Scientist: The target is the aspartate carbamoyltransferase regulatory chain from Staphylothermus marinus: MNPTNLSKYPNKLIVSKIRNGIVIDHIPAGKALKVLRVLGITGSEGLRVALVMNVESRKLGRKDIVKIEEKFLSMKELSLIALIAPTATINVIKEYKVVEKQRVEPPSIVKGLIKCPNPTCISRKKNEPIKSLFKLKSTNPIMLECQYCGYVLKGDEIEDYIES

The starting minibinder is: DFVEKAIELMDKLEVDSDGVTYIIIKKGRVFAMFIDKDGNEKAASDGKETEEETKKIVKELVIKDPLLQNN

In silico complex, binder last:
Amino acid sequence: MNPTNLSKYPNKLIVSKIRNGIVIDHIPAGKALKVLRVLGITGSEGLRVALVMNVESRKLGRKDIVKIEEKFLSMKELSLIALIAPTATINVIKEYKVVEKQRVEPPSIVKGLIKCPNPTCISRKKNEPIKSLFKLKSTNPIMLECQYCGYVLKGDEIEDYIES
Amino acid sequence: DFVEKAIELMDKLEVDSDGVTYIIIKKGRVFAMFIDKDGNEKAASDGKETEEETKKIVKELVIKDPLLQNN
């Protein structure tokens, strides 16, 4: 037996391939767990999540990757990922095949997804049923301007104010 | 919270910025493996699995998946 054949490979039992779900690639290194939090992933029964963190990437130098079985992204979830991991590529898998592959795009208008950090903003008042409203001002870094009070959320600050 | 358990395991494994970390969350369980820059492997889970059992679990589910292989 050539020692470079079977000894390089663990058992040939292919226990799992993703039949349906997503792979989120090109996540900036260090952000994979934050992506899981914004998606509300709790590890429920039947749902498998795999993270590969800090792997080499020709595009980013280092990246994180998240695989989630039996989950597809809503427009809200895509928007949140685009705001915290703007380099990310979403691979959608159906019946063991990649059926869609696209880079996320930050939305130009962000409504109801991000809490304004200004405690005096009208969108923070208990007796005012007004949803937050931000306009995208910049993409590198991501900057969001509150349309009520003018507060500007930038870069890594954004992930601390996600509503849910 | 499984994200919190993953963070605890990463601290236990002494994960650093020069290596690669694998996390599997499955059926209420969390499994972690860290490979340092020299290729040394460490692994731990939130349960009773041994280090070697955990390494096998992670390798079978992550390293063999072509969508998780680096381009």

Every structure and binding outcome here is computed rather than measured.

Is the design with valine in place of the binder's Glu60 worse at binding than the start?

Colleague: Probably, the predictions say. Glu60, in the second helix, has no steady target contact, while valine rests against target Val15. That new hydrophobic contact doesn't explain a loss. The start remains the parent sequence.

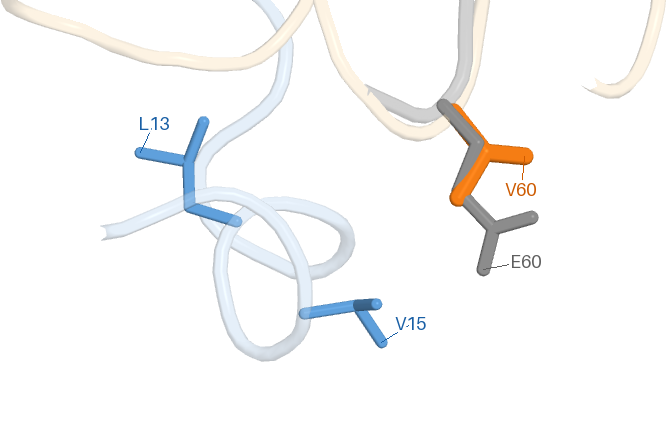
Valine in place of Glu60 near target Leu13 and Val15, with the old side chain gray, the new orange and target residues blue. Here and below, any dashes link polar atoms that lie close in one sampled model; some don't hold up in repeat predictions, and the text doesn't count them.

Scientist: Do glutamate in place of Lys56 and phenylalanine in place of Leu68 weaken or strengthen binding?

Colleague: Neither; predicted binding is steady, so both are dropped. Position 56, in the second helix, makes no lasting contact either way. In the binder's tail, Phe68 keeps leucine's contacts with target Val52 and Lys67 and adds Ala50 and Ile65, without evident benefit.

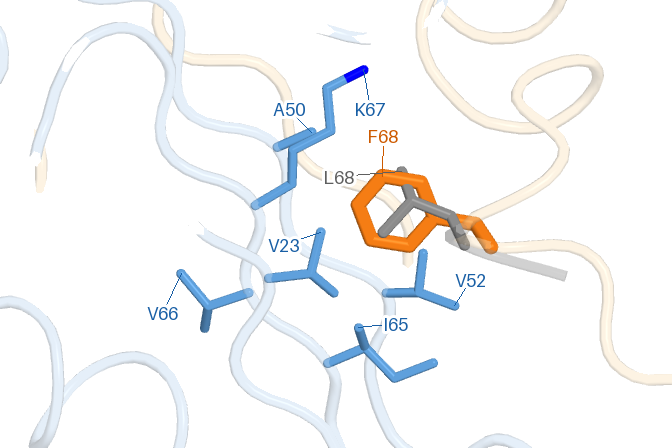
Phenylalanine in place of Leu68, with target Ala50, Val52, Ile65 and Lys67.

Scientist: Is the design with phenylalanine in place of Tyr22 and leucine in place of Ile23 predicted to bind more strongly?

Colleague: No, more weakly, so the parent sequence stays. Both sit in the binder's first strand, which pairs with a target strand. They keep their contacts, with Phe22 adding target Leu6 and Leu13, and Leu23 adding Met53. But the binder shifts, and its Val3 loses target Leu33 and Arg37, which may outweigh those gains.

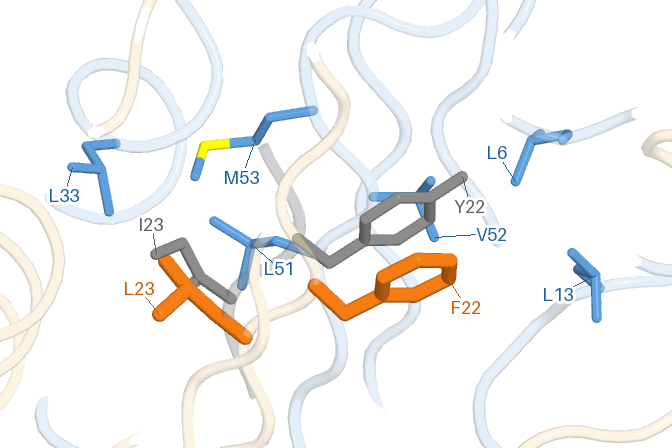
Phenylalanine in place of Tyr22 and leucine in place of Ile23, with target Leu6, Leu13, Leu51, Val52 and Met53.

Scientist: Should histidine in place of Ser17 be avoided?

Colleague: No, it slightly boosts predicted binding and enters the parent sequence. Either residue in this loop makes a backbone hydrogen bond with target Asn54, so the contacts leave the gain unexplained.

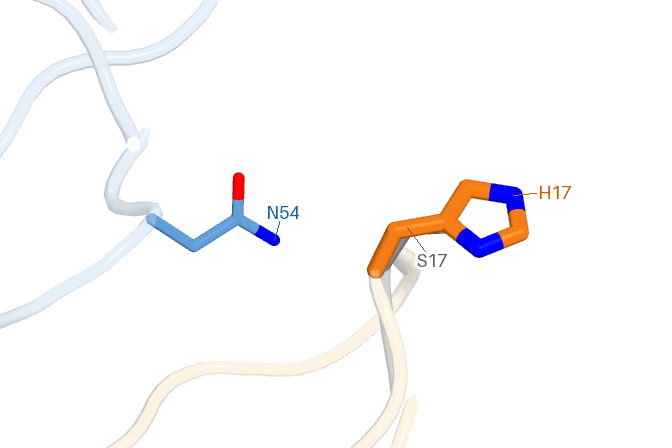
Histidine in place of Ser17, beside target Asn54.

Scientist: Do valine in place of Phe2 and tyrosine in place of Met10 hurt binding?

Colleague: Yes, predicted binding falls sharply, and neither is kept. In the parent sequence's first helix, Phe2 lies against target Thr42, Gly43 and Ser44, and Met10 against target Met53. The new design cannot be placed reliably, so its contacts are unknown, and neither swap can be singled out.

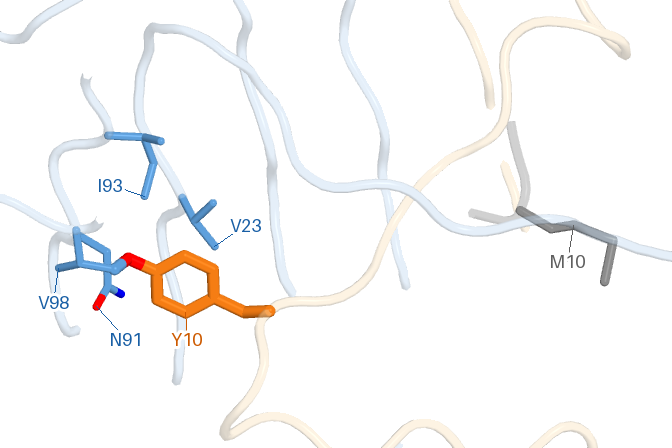
Tyrosine in place of Met10, with the old binder laid onto the new pose, and target Val23, Asn91, Ile93 and Val98.

Scientist: Is binding worse with histidine in place of Leu68 and glutamine in place of Asn71?

Colleague: Yes, slightly, as modelled, so both are set aside. The pose shifts: His68 keeps target Ile65 but trades Val52 and Lys67 for Lys12 and Ile14. The previously unengaged last position now reaches target Val23, Asn91, Val98 and Lys101. Polar histidine may suit leucine's largely hydrophobic site less well.

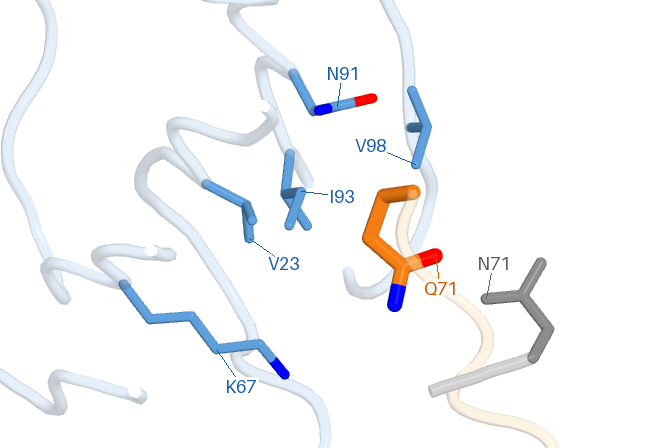
Glutamine in place of Asn71, with the old binder laid onto the new pose, and target Val23, Asn91 and Val98.

Scientist: Do isoleucine in place of Val3 and leucine in place of Ile7 weaken or strengthen binding?

Colleague: They strengthen it slightly in the prediction, and both carry forward. On the first helix, Ile3 keeps target Leu33 and Arg37 and adds Leu36, while position 7 still touches Leu33. Isoleucine's extra carbon may fit the target helix more snugly, though the swaps come together.

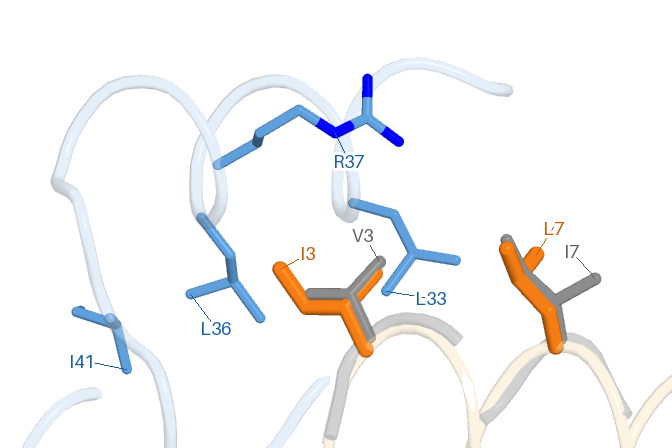
Isoleucine in place of Val3 and leucine in place of Ile7, with target Leu33, Leu36 and Arg37.

Scientist: Are glutamate in place of Ile3 and leucine in place of Gly19 predicted to give stronger binding?

Colleague: No, it appears weaker, and the parent sequence stands. Glu3 forms a salt bridge with target Arg37 and keeps Leu33 but loses Leu36. Leu19 preserves the loop's backbone bond to target Asn54. A charge beside hydrophobic residues could be costly, as could losing glycine's flexibility.

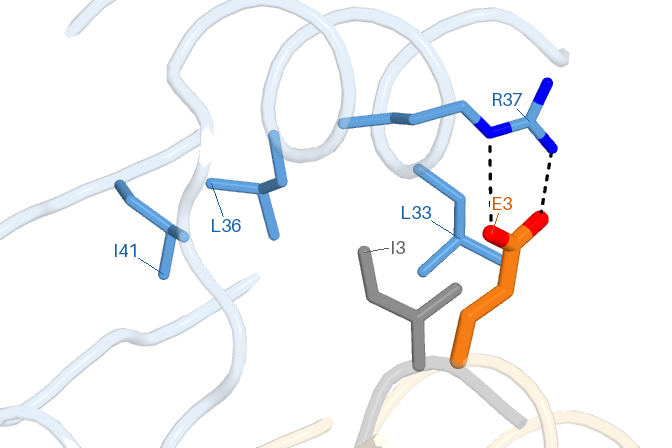
Glutamate in place of Ile3, with target Leu33, Leu36 and Arg37.

Scientist: Should valine in place of Phe2, aspartate in place of His17 and lysine in place of Asp18 be avoided?

Colleague: No, together they boost predicted binding, and all are kept. Val2 retains target Thr42 and Gly43, Asp17 retains the backbone bond to Asn54, and position 18 still only grazes Asn54 and Arg62. Binder Glu4 gains a salt bridge with target Arg37, which may contribute. Since Val2 is tolerated here, suspicion for the earlier sharp fall leans toward Tyr10.

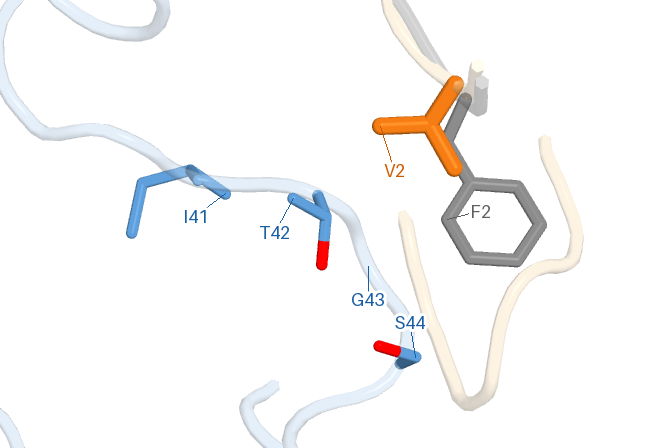
Valine in place of Phe2, with target Ile41, Thr42, Gly43 and Ser44.

Scientist: Do threonine in place of Gly19, methionine in place of Ile23 and threonine in place of Gly28 hurt binding?

Colleague: No, computed binding is essentially unchanged, and none is adopted. Thr19 still bonds to target Asn54. Met23 keeps the strand pairing with target Leu51 and adds Met53, which binder Met10 loses. In a loop, Thr28 gives up glycine's backbone bond with target Gly43. Gains and losses may cancel.

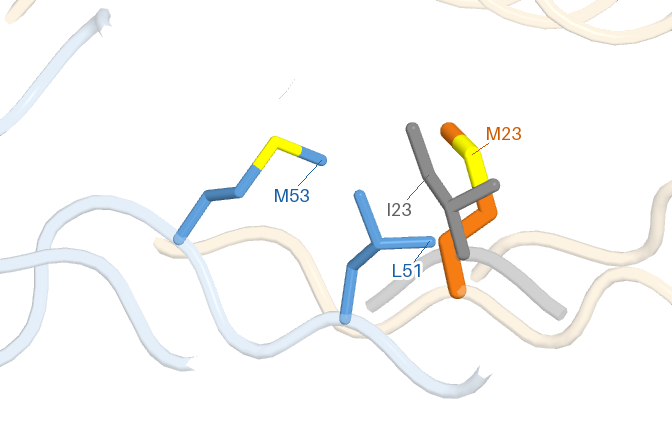
Methionine in place of Ile23, with target Leu51 and Met53.

Scientist: Is the design with threonine in place of Ile3, aspartate in place of Lys64 and glutamate in place of Pro66 worse than the parent sequence?

Colleague: No, it is predicted to be equivalent, so nothing carries forward. Thr3 still touches target Leu36 and Arg37, adding a hydrogen bond to the latter. Asp64, in the second helix, gains a backbone bond with target Val15, and Glu66, in the tail, pairs with positively charged target Lys17. However, the binder shifts, and its Asp1 and Glu4 lose their salt bridges to Arg37.

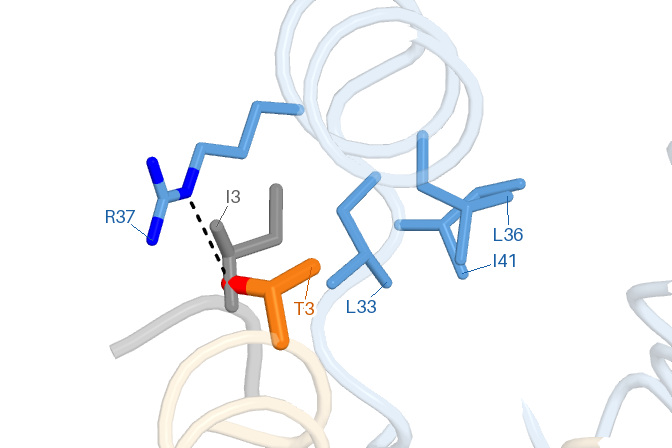
Threonine in place of Ile3, with target Leu33, Leu36 and Arg37.

Scientist: Do valine in place of Leu7 and serine in place of Pro66 weaken or strengthen binding?

Colleague: Neither; modelled binding holds steady, and the parent sequence stays. The shorter Val7 only brushes target Leu33, and Ser66 loses proline's faint contact with target Val15. As the pose shifts, binder Val20 and Tyr22 reach target Pro10, perhaps compensating.

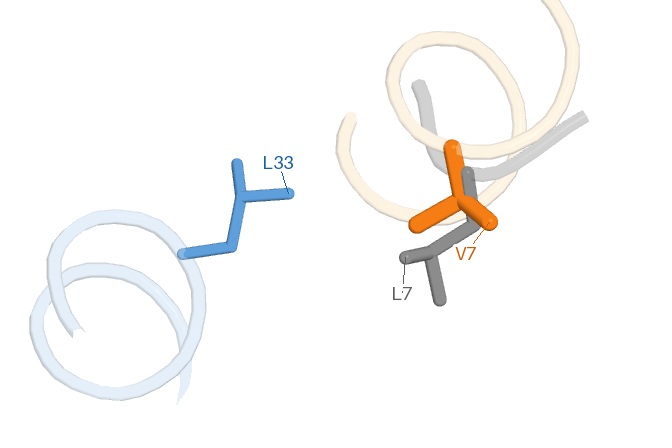
Valine in place of Leu7, beside target Leu33.

Scientist: Is the design with leucine in place of Ile24 predicted to bind more strongly?

Colleague: Yes, slightly, and it becomes the parent sequence. This strand residue moves from target Ala50 to Arg48, while binder Val62 takes up Ala50. Leucine branches farther from the backbone, which may help it lie along arginine's hydrocarbon stem.

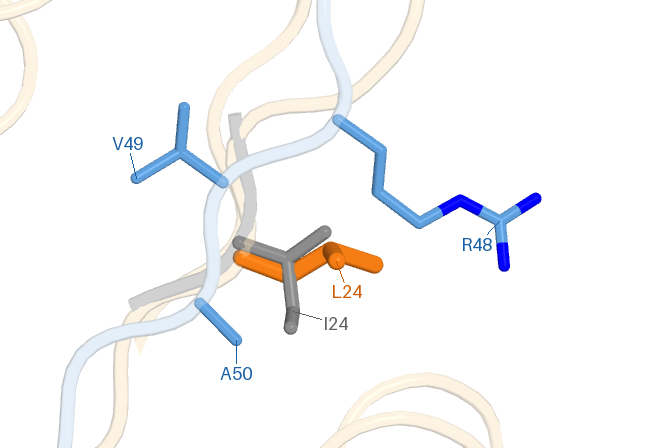
Leucine in place of Ile24, with target Arg48, Val49 and Ala50.

Scientist: Should tyrosine in place of Ile3 be avoided?

Colleague: Not necessarily; it is predicted to be neutral, though it isn't kept. Tyrosine holds target Leu33 and Arg37 but loses Leu36, and binder Glu4 loses its salt bridge. New backbone bonds from binder Lys27 and Gly28 to target Gly43 may offset that.

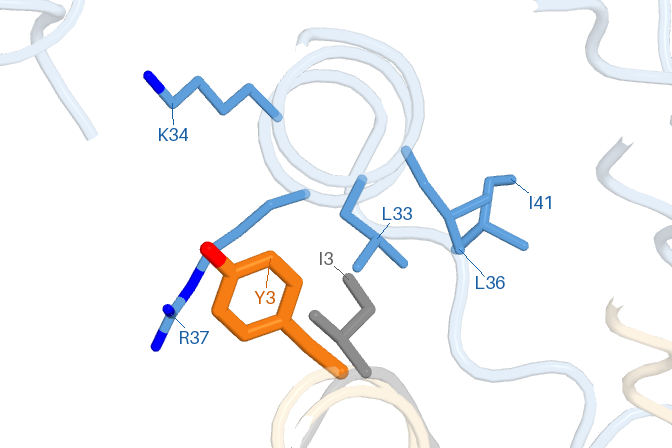
Tyrosine in place of Ile3, with target Leu33, Leu36 and Arg37.

Scientist: Does glutamate in place of Asn70 hurt binding?

Colleague: No, expected binding is about the same, and asparagine stays. Glutamate keeps the tail against target Val55 but loses hydrogen bonds to Lys63 and the Glu56 backbone. Binder Glu60, Lys64 and Asp65 gain contacts with target Lys17, possibly balancing the loss.

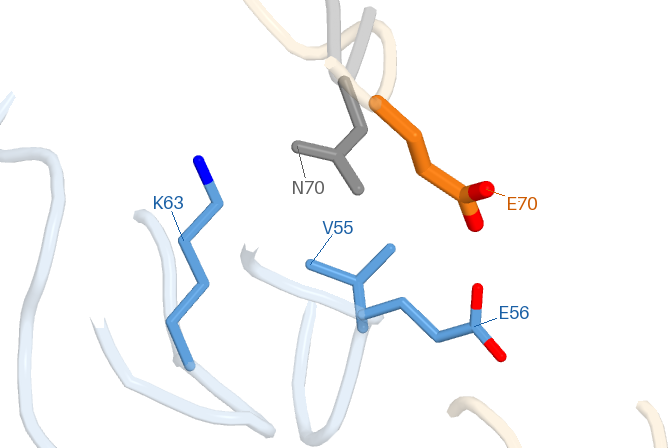
Glutamate in place of Asn70, with target Val55, Glu56 and Lys63.

Scientist: Which design is best overall?

Colleague: The one carrying Val2, Ile3, Leu7, Asp17, Lys18 and Leu24. It has a confidently modelled interface and is predicted to bind far better than the start: DVIEKALELMDKLEVDDKGVTYILIKKGRVFAMFIDKDGNEKAASDGKETEEETKKIVKELVIKDPLLQNN

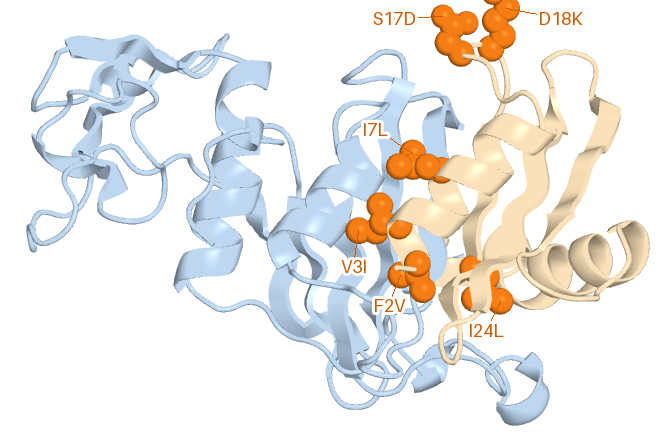
The final complex, with the target pale blue, the binder pale orange and side chains that differ from the start as orange spheres.

Scientist: What does this target want from a binder?

Colleague: The predictions favor a paired strand flanked by hydrophobic side chains. Binder Thr21, Ile23 and Ile25 bond backbone to backbone with target Met53, Leu51 and Val49, and leucine is slightly preferred at 24. Binder positions 17 and 19 hold target Asn54 through backbone bonds.

On the binder's first helix, they favor aliphatic residues: Val2 against target Thr42 and Gly43, Ile3 and Leu7 around target Leu33, and Met10 on target Met53. Acidic Asp1 and Glu4 complement target Arg37. In the tail, Leu67 and Leu68 cover hydrophobic target residues including Val23 and Val52, while Asp65 pairs with target Lys67.

They disfavor Tyr10 with Val2 most strongly, then Phe22 with Leu23 and Glu3 with Leu19. His68 with Gln71 is mildly unfavorable, and Val60 is probably best avoided too. Added contacts alone do not ensure better predicted binding, especially when existing ones are lost.